Interviewer: An arginine stands out on this serine/threonine-protein phosphatase, in a loop that meets two helices of our 67-residue minibinder. The target sequence is: MNPKDLDKVIDILKKCKLIEEREVRNLCSEAKLLLSKEDNVRNVDIPVIICGDIHGQFHDLKELFNIGNELPHVNYIFLGDYVDRGKYSIETFLLLLALKIKYPLHLTLIRGNHESRQISEIYGFYDECLKKYGSINVWKYCTDVFDYLCIGAIIEGKYFCIHGGLSPSIEKIDELKKIYRFQEIPKNGPLCDIMWSDPNDQNGWTKSPRGAGHLYGQDIVEKFCYINNIHIIARAHQLVMEGYKWSFNKKLVTIWSAPNYCYRCGNIASIMEIDENLFFNFKRFGPSTIDQHYLNNNNTTELRKFPPVYFS

The starting binder is: MSREDFEFKDPAQEELYDFLEMVAYDMGVSKEEFEEAMEEIREDFEAWNPETEQEVIQKKARYLESR

Predicted complex (target, then binder):
């Protein structure tokens, strides 16, 4: 895609407007090729901004970029979960793909558990694609890209960035680098675990109530950090009302970047900034006024059924 | 307190229950923990009306987060 056509696509998407289906296909094809050449775990330079879940809240993503520095003057890591729940998953994901193509060295897109066919078919993205384009082709183009997203990032050998958490199958980060990632998220194993796992106050490994992944305690995090010479694990995956939450004596941080989640929760969102000296800082932000106007004028949010695994 | 323990006043209250369950799922909370949290806020949920909805949602989410 030539730079002029890419800039036109970005300009349209920045206005929260749809591009033509053939343009979605072309954008997704270019993104797949680019991502196929990226390592499973990327080394990312400072300064960098780490962002948590977005979940199709497009206008809040715009506010996130307003409070952060502009690409390419700062690097960005998104921890995954771009789609589902919110109303603008297509515009959100496609804008991020277009920005990834424009700034390939400065933008890192990590895969979350919602970047799968199984999850995105249930929690909004499939229905959004069908409604907005009249066919499932856009959903197919986008879900094919999901398989190519990287699964982690390392900042200066000190921060380890993943969507969910750790796996009992992985002691060393180098083991993650060897996984064949170009597939749907498996039902179990290390690729599944890093996208689905959550921290837990109980030591050791515990069964996850999500039905996928594991719960991991402070002892697990401390051992992993020691073995891998990592100071901090940054992850997302769980709603936190204040936008971020430290765990395990500041060895792990949960970052959440969708304010007023599902346009109803009333939570604050945040981003984590790491400067040239490896000092971190958080910026918190609230919901976009545009989405507040839509809520005041629209009917209640449509809900999706929970998957059966929630009840196991 | 399970879903079956409620006689919902109208479809909007039932929708709120389903939303609260969805949020609990997104926080990685078990069904048992969710039902325990619903019992903890039973009075607020039973007294719900459209003007108090935000307080019910936030109280429930903060309770689950603090666990």
């Amino acid at each position: 895609m030539n730079p002029k056509d890419l800039d036109k696509v970005i300009d349209i998407l920045k206005k929260c407007k749809l591009i033509e289906e053939r343009e979605v296909r072309n954008l997704c094809s270019e993104a797949k090729l680019l991502l196929s050449k990226e390592d499973n775990v990327r080394n990312v330079d400072i300064p960098v901004i780490i962002c948590g879940d977005i979940h199709g809240q497009f206008h809040d993503l715009k506010e996130l970029f307003n409070i952060g520095n502009e690409l390419p003057h700062v690097n960005y890591i998104f921890l995954g979960d771009y789609v589902d729940r919110g109303k603008y998953s297509i515009e959100t994901f496609l804008l991020l793909l277009a920005l990834k193509i424009k700034y390939p060295l400065h933008l890192t897109l990590i895969r979350g558990n919602h970047e799968s066919r199984q999850i995105s078919e249930i929690y909004g993205f499939y229905d959004e694609c069908l409604k907005k384009y009249g066919s499932i082709n856009v959903w197919k183009y986008c879900t094919d890209v999901f398989d190519y997203l990287c699964i982690g990032a390392i900042i200066e050998g000190k921060y380890f960035c993943i969507h969910g958490g750790l796996s009992p199958s992985i002691e060393k980060i180098d083991e993650l680098k060897k996984i064949y990632r170009f597939q749907e998220i498996p039902k179990n194993g290390p690729l599944c675990d890093i996208m689905w796992s959550d921290p837990n106050d109980q030591n050791g490994w515990t069964k996850s109530p999500r039905g996928a992944g594991h719960l991991y305690g402070q002892d697990i995090v401390e051992k992993f950090c020691y073995i891998n010479n990592i100071h901090i694990i940054a992850r997302a995956h769980q709603l936190v009302m204040e936008g971020y939450k430290w765990s395990f004596n500041k060895k792990l941080v949960t970052i959440w970047s969708a304010p007023n989640y599902c346009y109803r929760c009333g939570n604050i969102a945040s981003i984590m900034e790491i400067d040239e000296n490896l000092f971190f800082n958080f910026k918190r932000f609230g919901p976009s006024t545009i989405d507040q106007h839509y809520l005041n004028n629209n009917n209640t949010t449509e809900l999706r059924k929970f998957p059966p695994v929630y009840f196991s | 307190m399970s879903r079956e323990d409620f006689e919902f006043k109208d479809p909007a209250q039932e929708e709120l229950y389903d939303f609260l369950e969805m949020v609990a799922y997104d926080m990685g909370v078990s069904k048992e923990e969710f039902e325990e949290a619903m019992e903890e806020i039973r009075e607020d949920f039973e007294a719900w009306n459209p003007e108090t909805e935000q307080e019910v949602i936030q109280k429930k989410a903060r309770y689950l987060e603090s666990r």

How do they fit together?

Designer: That is the target's Arg264, which lies with Cys265 against the binder's first and third helices. The first helix also reaches target Arg85, and the third reaches target Met241 and Glu242. All structures and binding changes here are computed, not measured. Each mutant is compared with the baseline, the best design so far.

Interviewer: Tell me whether changing the binder's Phe19 to Tyr, Glu21 to Asp and Met22 to Ile leaves binding better or worse.

Designer: Far worse, by prediction, with no reliable placement of the binder. In the baseline's first helix, Phe19 and Met22 both rest on target Cys262 and Leu303, while Glu21 touches target Tyr310. An added hydroxyl or a branched side chain may spoil that fit, but no single replacement can be blamed.

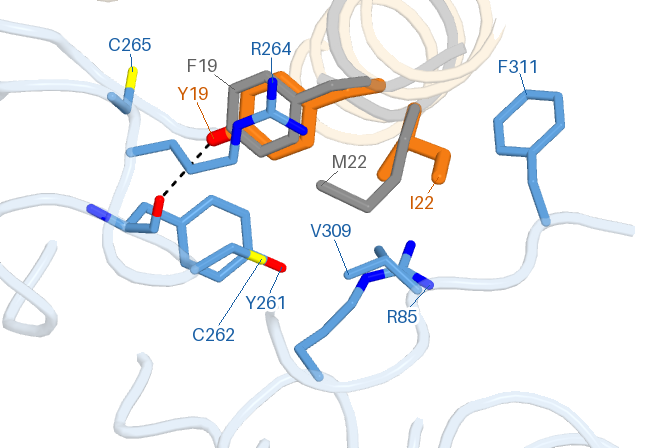
Phe19 to Tyr and Met22 to Ile near target Arg85, Cys262 and Arg264, with old side chains gray, new ones orange and target residues blue. Only one of the repeated predictions is pictured each time, with dashes for its possible hydrogen bonds; a bond that most other predictions lack is treated as absent in the text.

Interviewer: What's the likely effect of Ile57 to Glu?

Designer: Likely a large loss in binding. Ile57, in the third helix, lies against target Arg264 and Cys265, and the mutant has no dependable bound position. Despite the nearby positive charge, this spot seems to need a hydrophobic side chain.

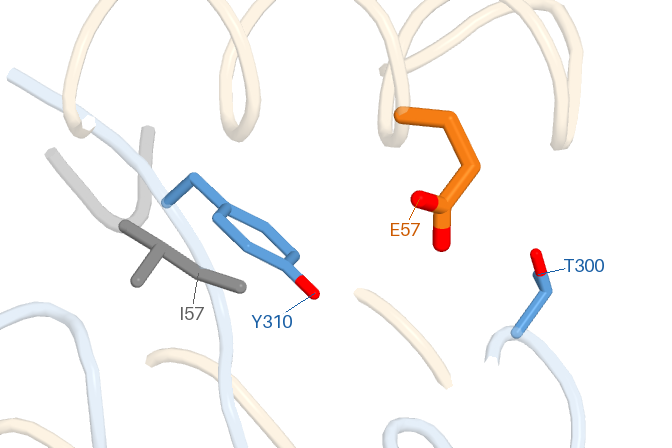
Ile57 to Glu, with the old binder overlaid on the new pose and target Thr300 and Tyr310 drawn.

Interviewer: True or false: the mutant with Lys9 to Arg, Glu15 to Asp and Arg62 to Tyr binds about as well as the baseline.

Designer: False; it is predicted to bind better and becomes the baseline. Binder loop residue 15 trades a hydrogen bond to target Thr300 for a salt bridge with Arg264. Tyr62, in the third helix, lies against target Met241 and Glu242, with a hydrogen bond to the latter replacing a salt bridge. Position 9 has no lasting contact either way. The credit cannot be divided.

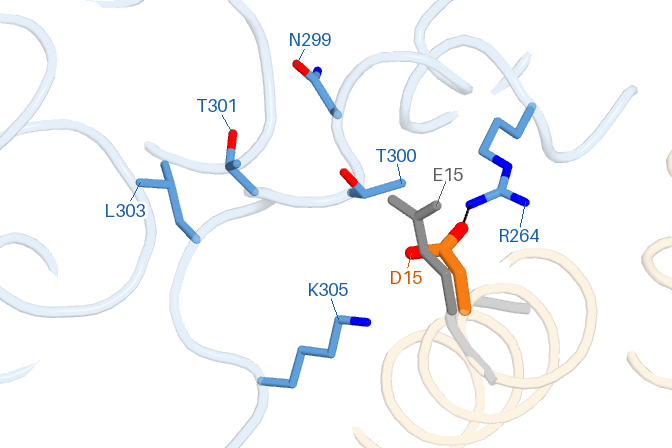
Glu15 to Asp near target Arg264 and Thr300.

Interviewer: Good or bad for binding: Val29 to Ala?

Designer: Very bad, in the prediction. The mutant finds no convincing pose, yet this binder loop valine only grazes target Pro209, so the contacts don't explain the loss.

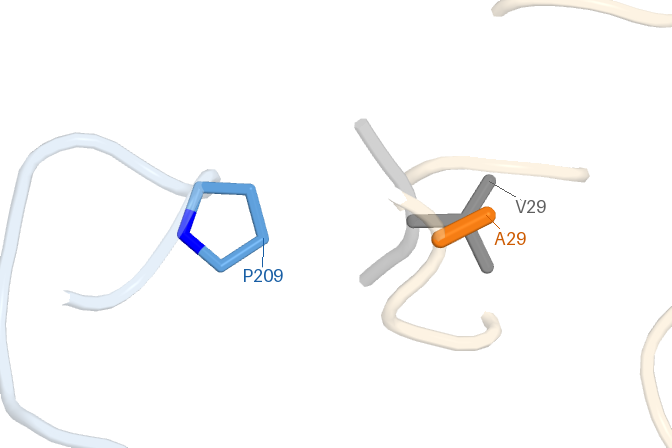
Val29 to Ala beside target Pro209.

Interviewer: Does Gln58 to Tyr improve binding?

Designer: No, modelled binding gets worse. The third helix's Gln58 touches target Met241 and hydrogen-bonds to the Gly266 backbone. Tyrosine keeps neither contact, and binder Gln54 loses its hold on target Asn260 and Gly266. The ring is probably too bulky here.

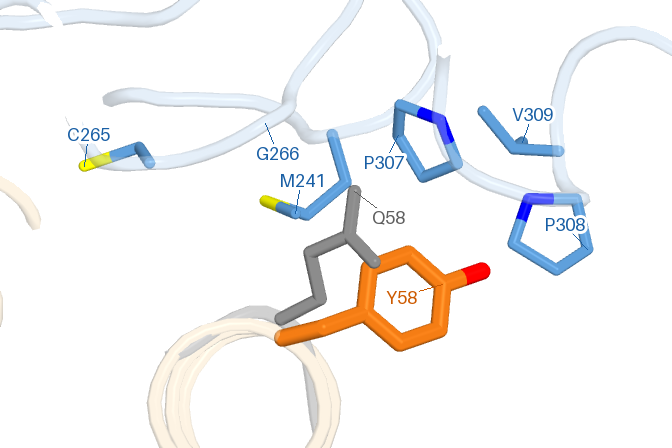
Gln58 to Tyr near target Met241, Cys265 and Gly266.

Interviewer: Tell me whether Asp15 to Gln binds better or worse than the baseline.

Designer: Much worse, as computed. A neutral amide cannot reproduce the salt bridge to target Arg264. That may matter in this baseline, though the mutant's placement is too uncertain to confirm it.

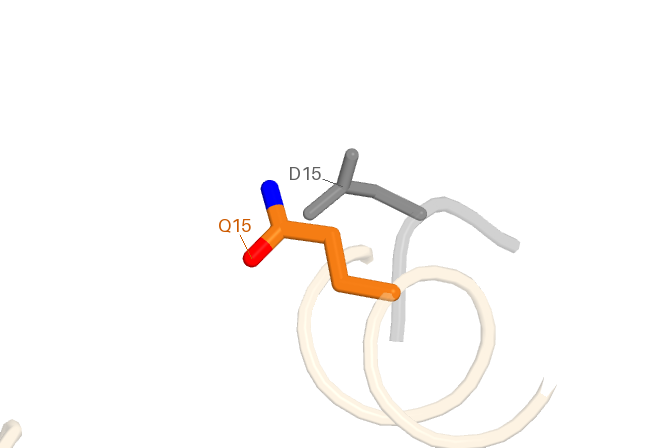
Asp15 to Gln, with the old binder overlaid on the new pose and no target residue near enough to draw.

Interviewer: What's the likely effect of Glu36 to Asp with Lys60 to Ala?

Designer: Likely a gain, and both are carried forward. Neither position, in the second and third helices respectively, steadily touches the target before or after. The binder shifts, bringing its Leu16, Tyr17 and Met27 against target Pro308, Tyr310 and Met241, while losing contacts including Asp15's salt bridge. The benefit is presumably indirect.

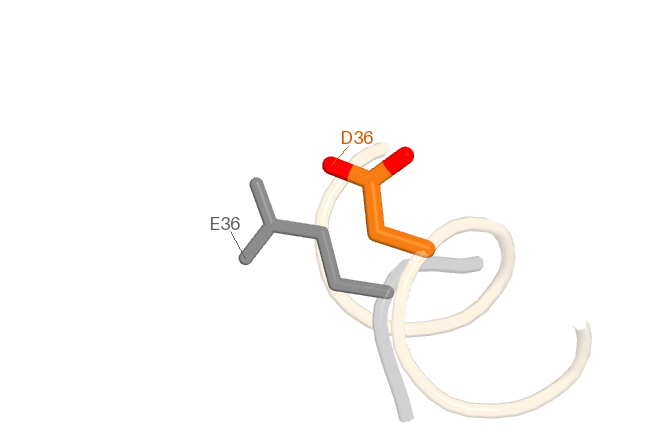
Glu36 to Asp, with no target residue close enough to show.

Interviewer: Claim: the Tyr62 to Phe mutant and the baseline bind about equally. True or false?

Designer: False; its predicted binding is weaker. The ring still meets target Met241 and Glu242, but the hydrogen bond to Glu242 goes, suggesting that the hydroxyl contributes. Binder Leu16 and Val56 also lose contacts.

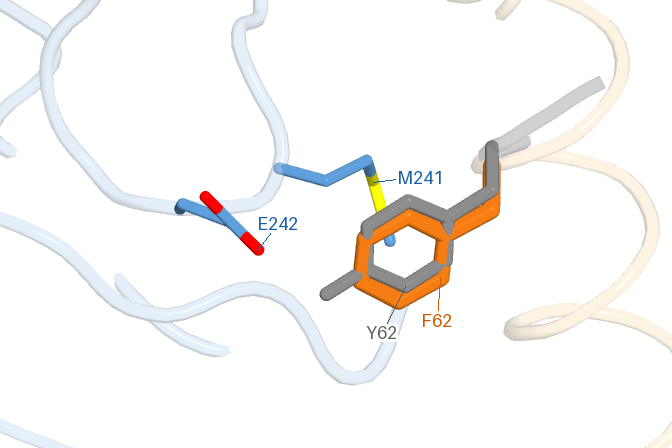
Tyr62 to Phe beside target Met241 and Glu242.

Interviewer: Good or bad on the present baseline: Val29 to Ala?

Designer: Good, by prediction, so it joins the baseline. Valine has no lasting contact here, and alanine merely brushes target Pro209. Elsewhere, binder Asn49, Gln58 and Glu65 gain contacts with target Arg304, Met241 and Lys245, while some others lapse. The same replacement fares very badly on the earlier baseline, so its effect apparently depends on the surrounding design.

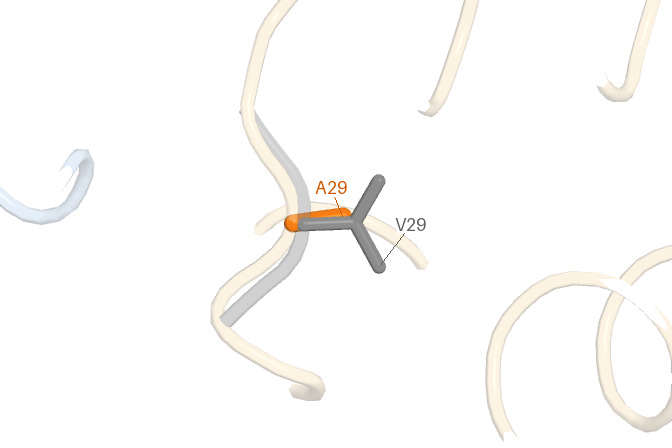
Val29 to Ala, with no target residue within drawing range.

Interviewer: Does Arg3 to Trp with Gln54 to Trp improve binding?

Designer: No, expected binding falls sharply. Arg3, in the binder's opening loop, forms a salt bridge with target Asp127 and touches Glu121 and Tyr126; tryptophan does none of this. At position 54, tryptophan still touches target Gly266 but loses the hydrogen bonds to Asn260 and the Arg264 backbone. The binder also shifts, and either replacement could be responsible.

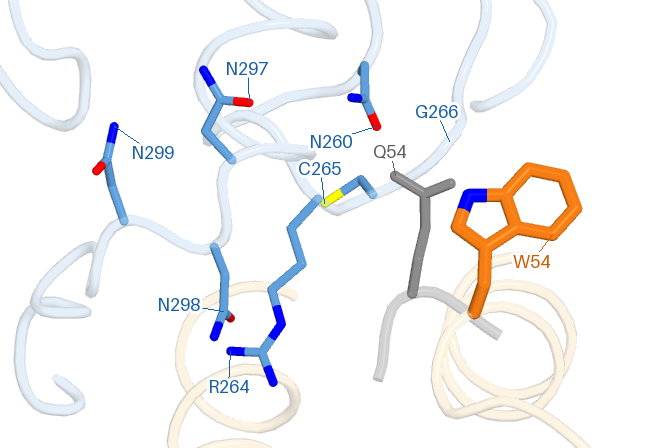
Gln54 to Trp near target Asn260, Arg264 and Gly266.

Interviewer: Tell me whether Asp26 to Leu leaves binding better or worse.

Designer: Far worse, in the model. Asp26, in the first helix, makes a salt bridge with target Arg85 and a hydrogen bond to Tyr261. In a shifted pose, leucine nestles against target Leu239, Trp256 and Tyr261, but nonpolar contact seemingly cannot replace those bonds.

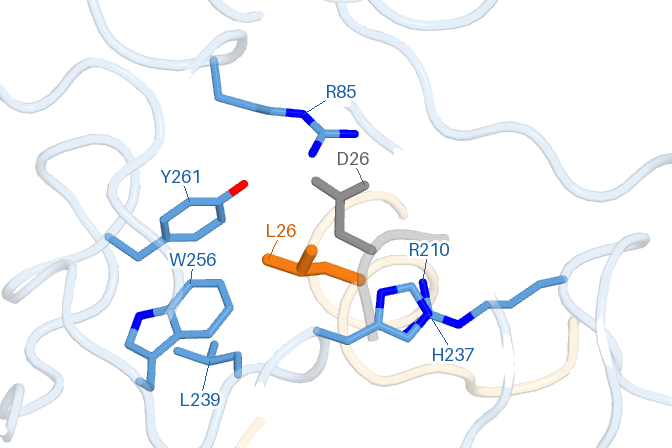
Asp26 to Leu among target Arg85, Leu239, Trp256 and Tyr261.

Interviewer: What's the likely effect of Glu53 to Ser, Tyr62 to Ile and Glu65 to Trp?

Designer: Likely a large loss. Along the third helix, Ser53 gives up the salt bridge to target Arg264, and Ile62 leaves target Met241 and Glu242. Trp65 still touches target Val240 and Lys245 but loses the hydrogen bonds to Met241 and Lys245. The pose moves too. Lost polar contacts plausibly contribute, though each replacement's share is unknown.

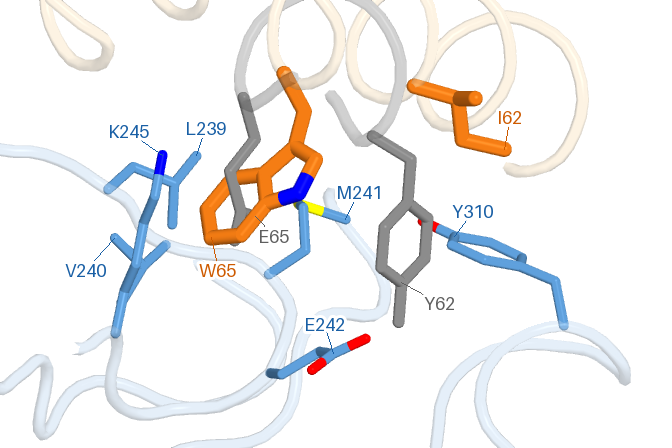
Glu65 to Trp and Tyr62 to Ile near target Val240, Met241, Glu242 and Lys245.

Interviewer: True or false: the Met27 to Lys mutant binds about as well as the baseline.

Designer: False; it is computed to bind worse. This first-helix position keeps its contacts with target Gln238 and Leu239, and lysine adds a hydrogen bond to the Leu239 backbone. However, the binder shifts and its Arg3 leaves target Glu121 and Tyr126. Placing a charge against leucine may cost more than the new bond returns.

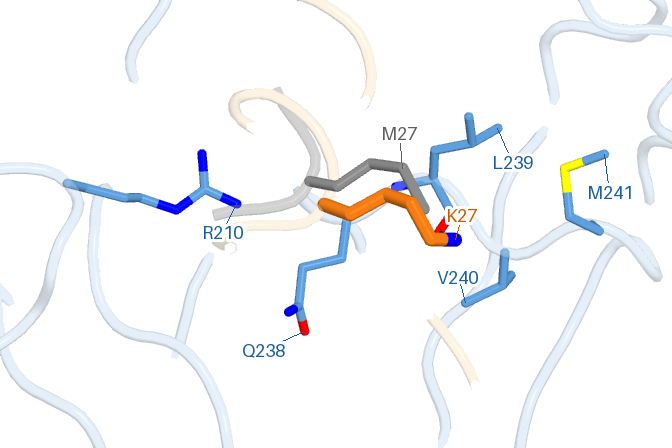
Met27 to Lys beside target Gln238 and Leu239.

Interviewer: Good or bad for binding: Glu53 to Ala?

Designer: Neither, by prediction. Alanine drops the salt bridge to target Arg264 and the contacts with Thr301 and Leu303. As the binder shifts, its Arg3 loses contacts, but its Asp15 pairs with Arg264, which may compensate.

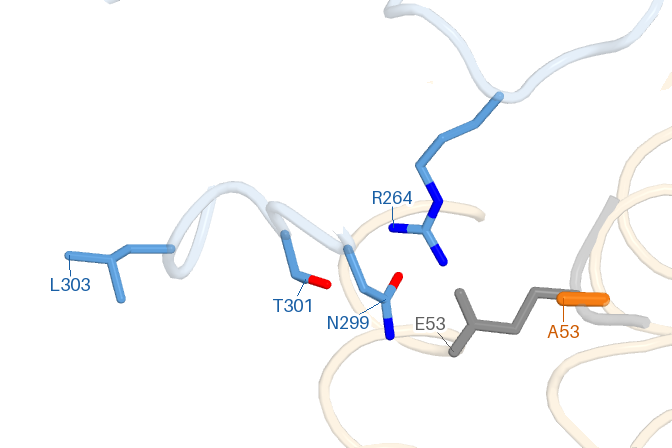
Glu53 to Ala near target Arg264, Thr301 and Leu303.

Interviewer: Does Glu53 to Asp with Tyr62 to Arg improve binding?

Designer: No, the prediction is roughly neutral, so the baseline stays. Asp53 keeps the salt bridge to target Arg264, while Arg62 touches target Met241 and pairs with Glu242. Both positions retain their polar partners, which may explain the tolerance despite a shifted pose.

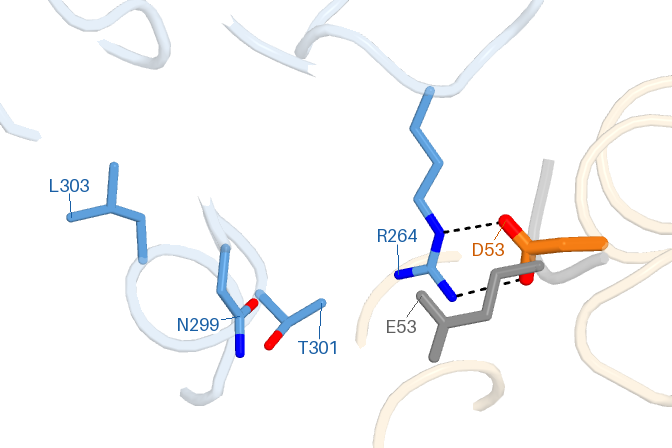
Glu53 to Asp near target Arg264, Thr301 and Leu303.

Interviewer: Which design comes out best?

Designer: The one carrying Lys9 to Arg, Glu15 to Asp, Val29 to Ala, Glu36 to Asp, Lys60 to Ala and Arg62 to Tyr. It is predicted to bind far better than the start, with a confidently modelled interface. Its sequence is: MSREDFEFRDPAQEDLYDFLEMVAYDMGASKEEFEDAMEEIREDFEAWNPETEQEVIQKAAYYLESR

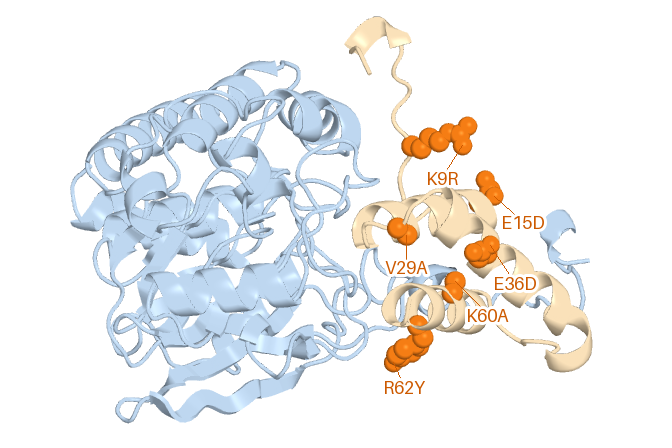
The final complex, with the target pale blue, the binder pale orange and side chains differing from the start as orange spheres.

Interviewer: What does this target want from a binder?

Designer: The predictions favor a hydrophobic center, with binder Phe19, Met22 and Ile57 against the target loop bearing Cys262, Arg264 and Cys265, though only Ile57 is replaced on its own. Binder Met27 adds nonpolar contact with target Leu239.

Around that center they favor matched polar groups: an acid at binder position 26 for target Arg85 and Tyr261, glutamine at 58 for the Gly266 backbone, and a side chain at 62, such as tyrosine or arginine, that can bond to Glu242. Binder Gln54 and Glu65 look worth keeping, on the evidence of combined replacements. An acid facing target Arg264 can apparently come from binder position 15 or 53.

They argue against glutamate at binder position 57, lysine at 27, a bulky ring at 58, and trading polar bonds for nonpolar contact at 26 or 62. Positions with little contact, such as 29, need judging afresh in each design.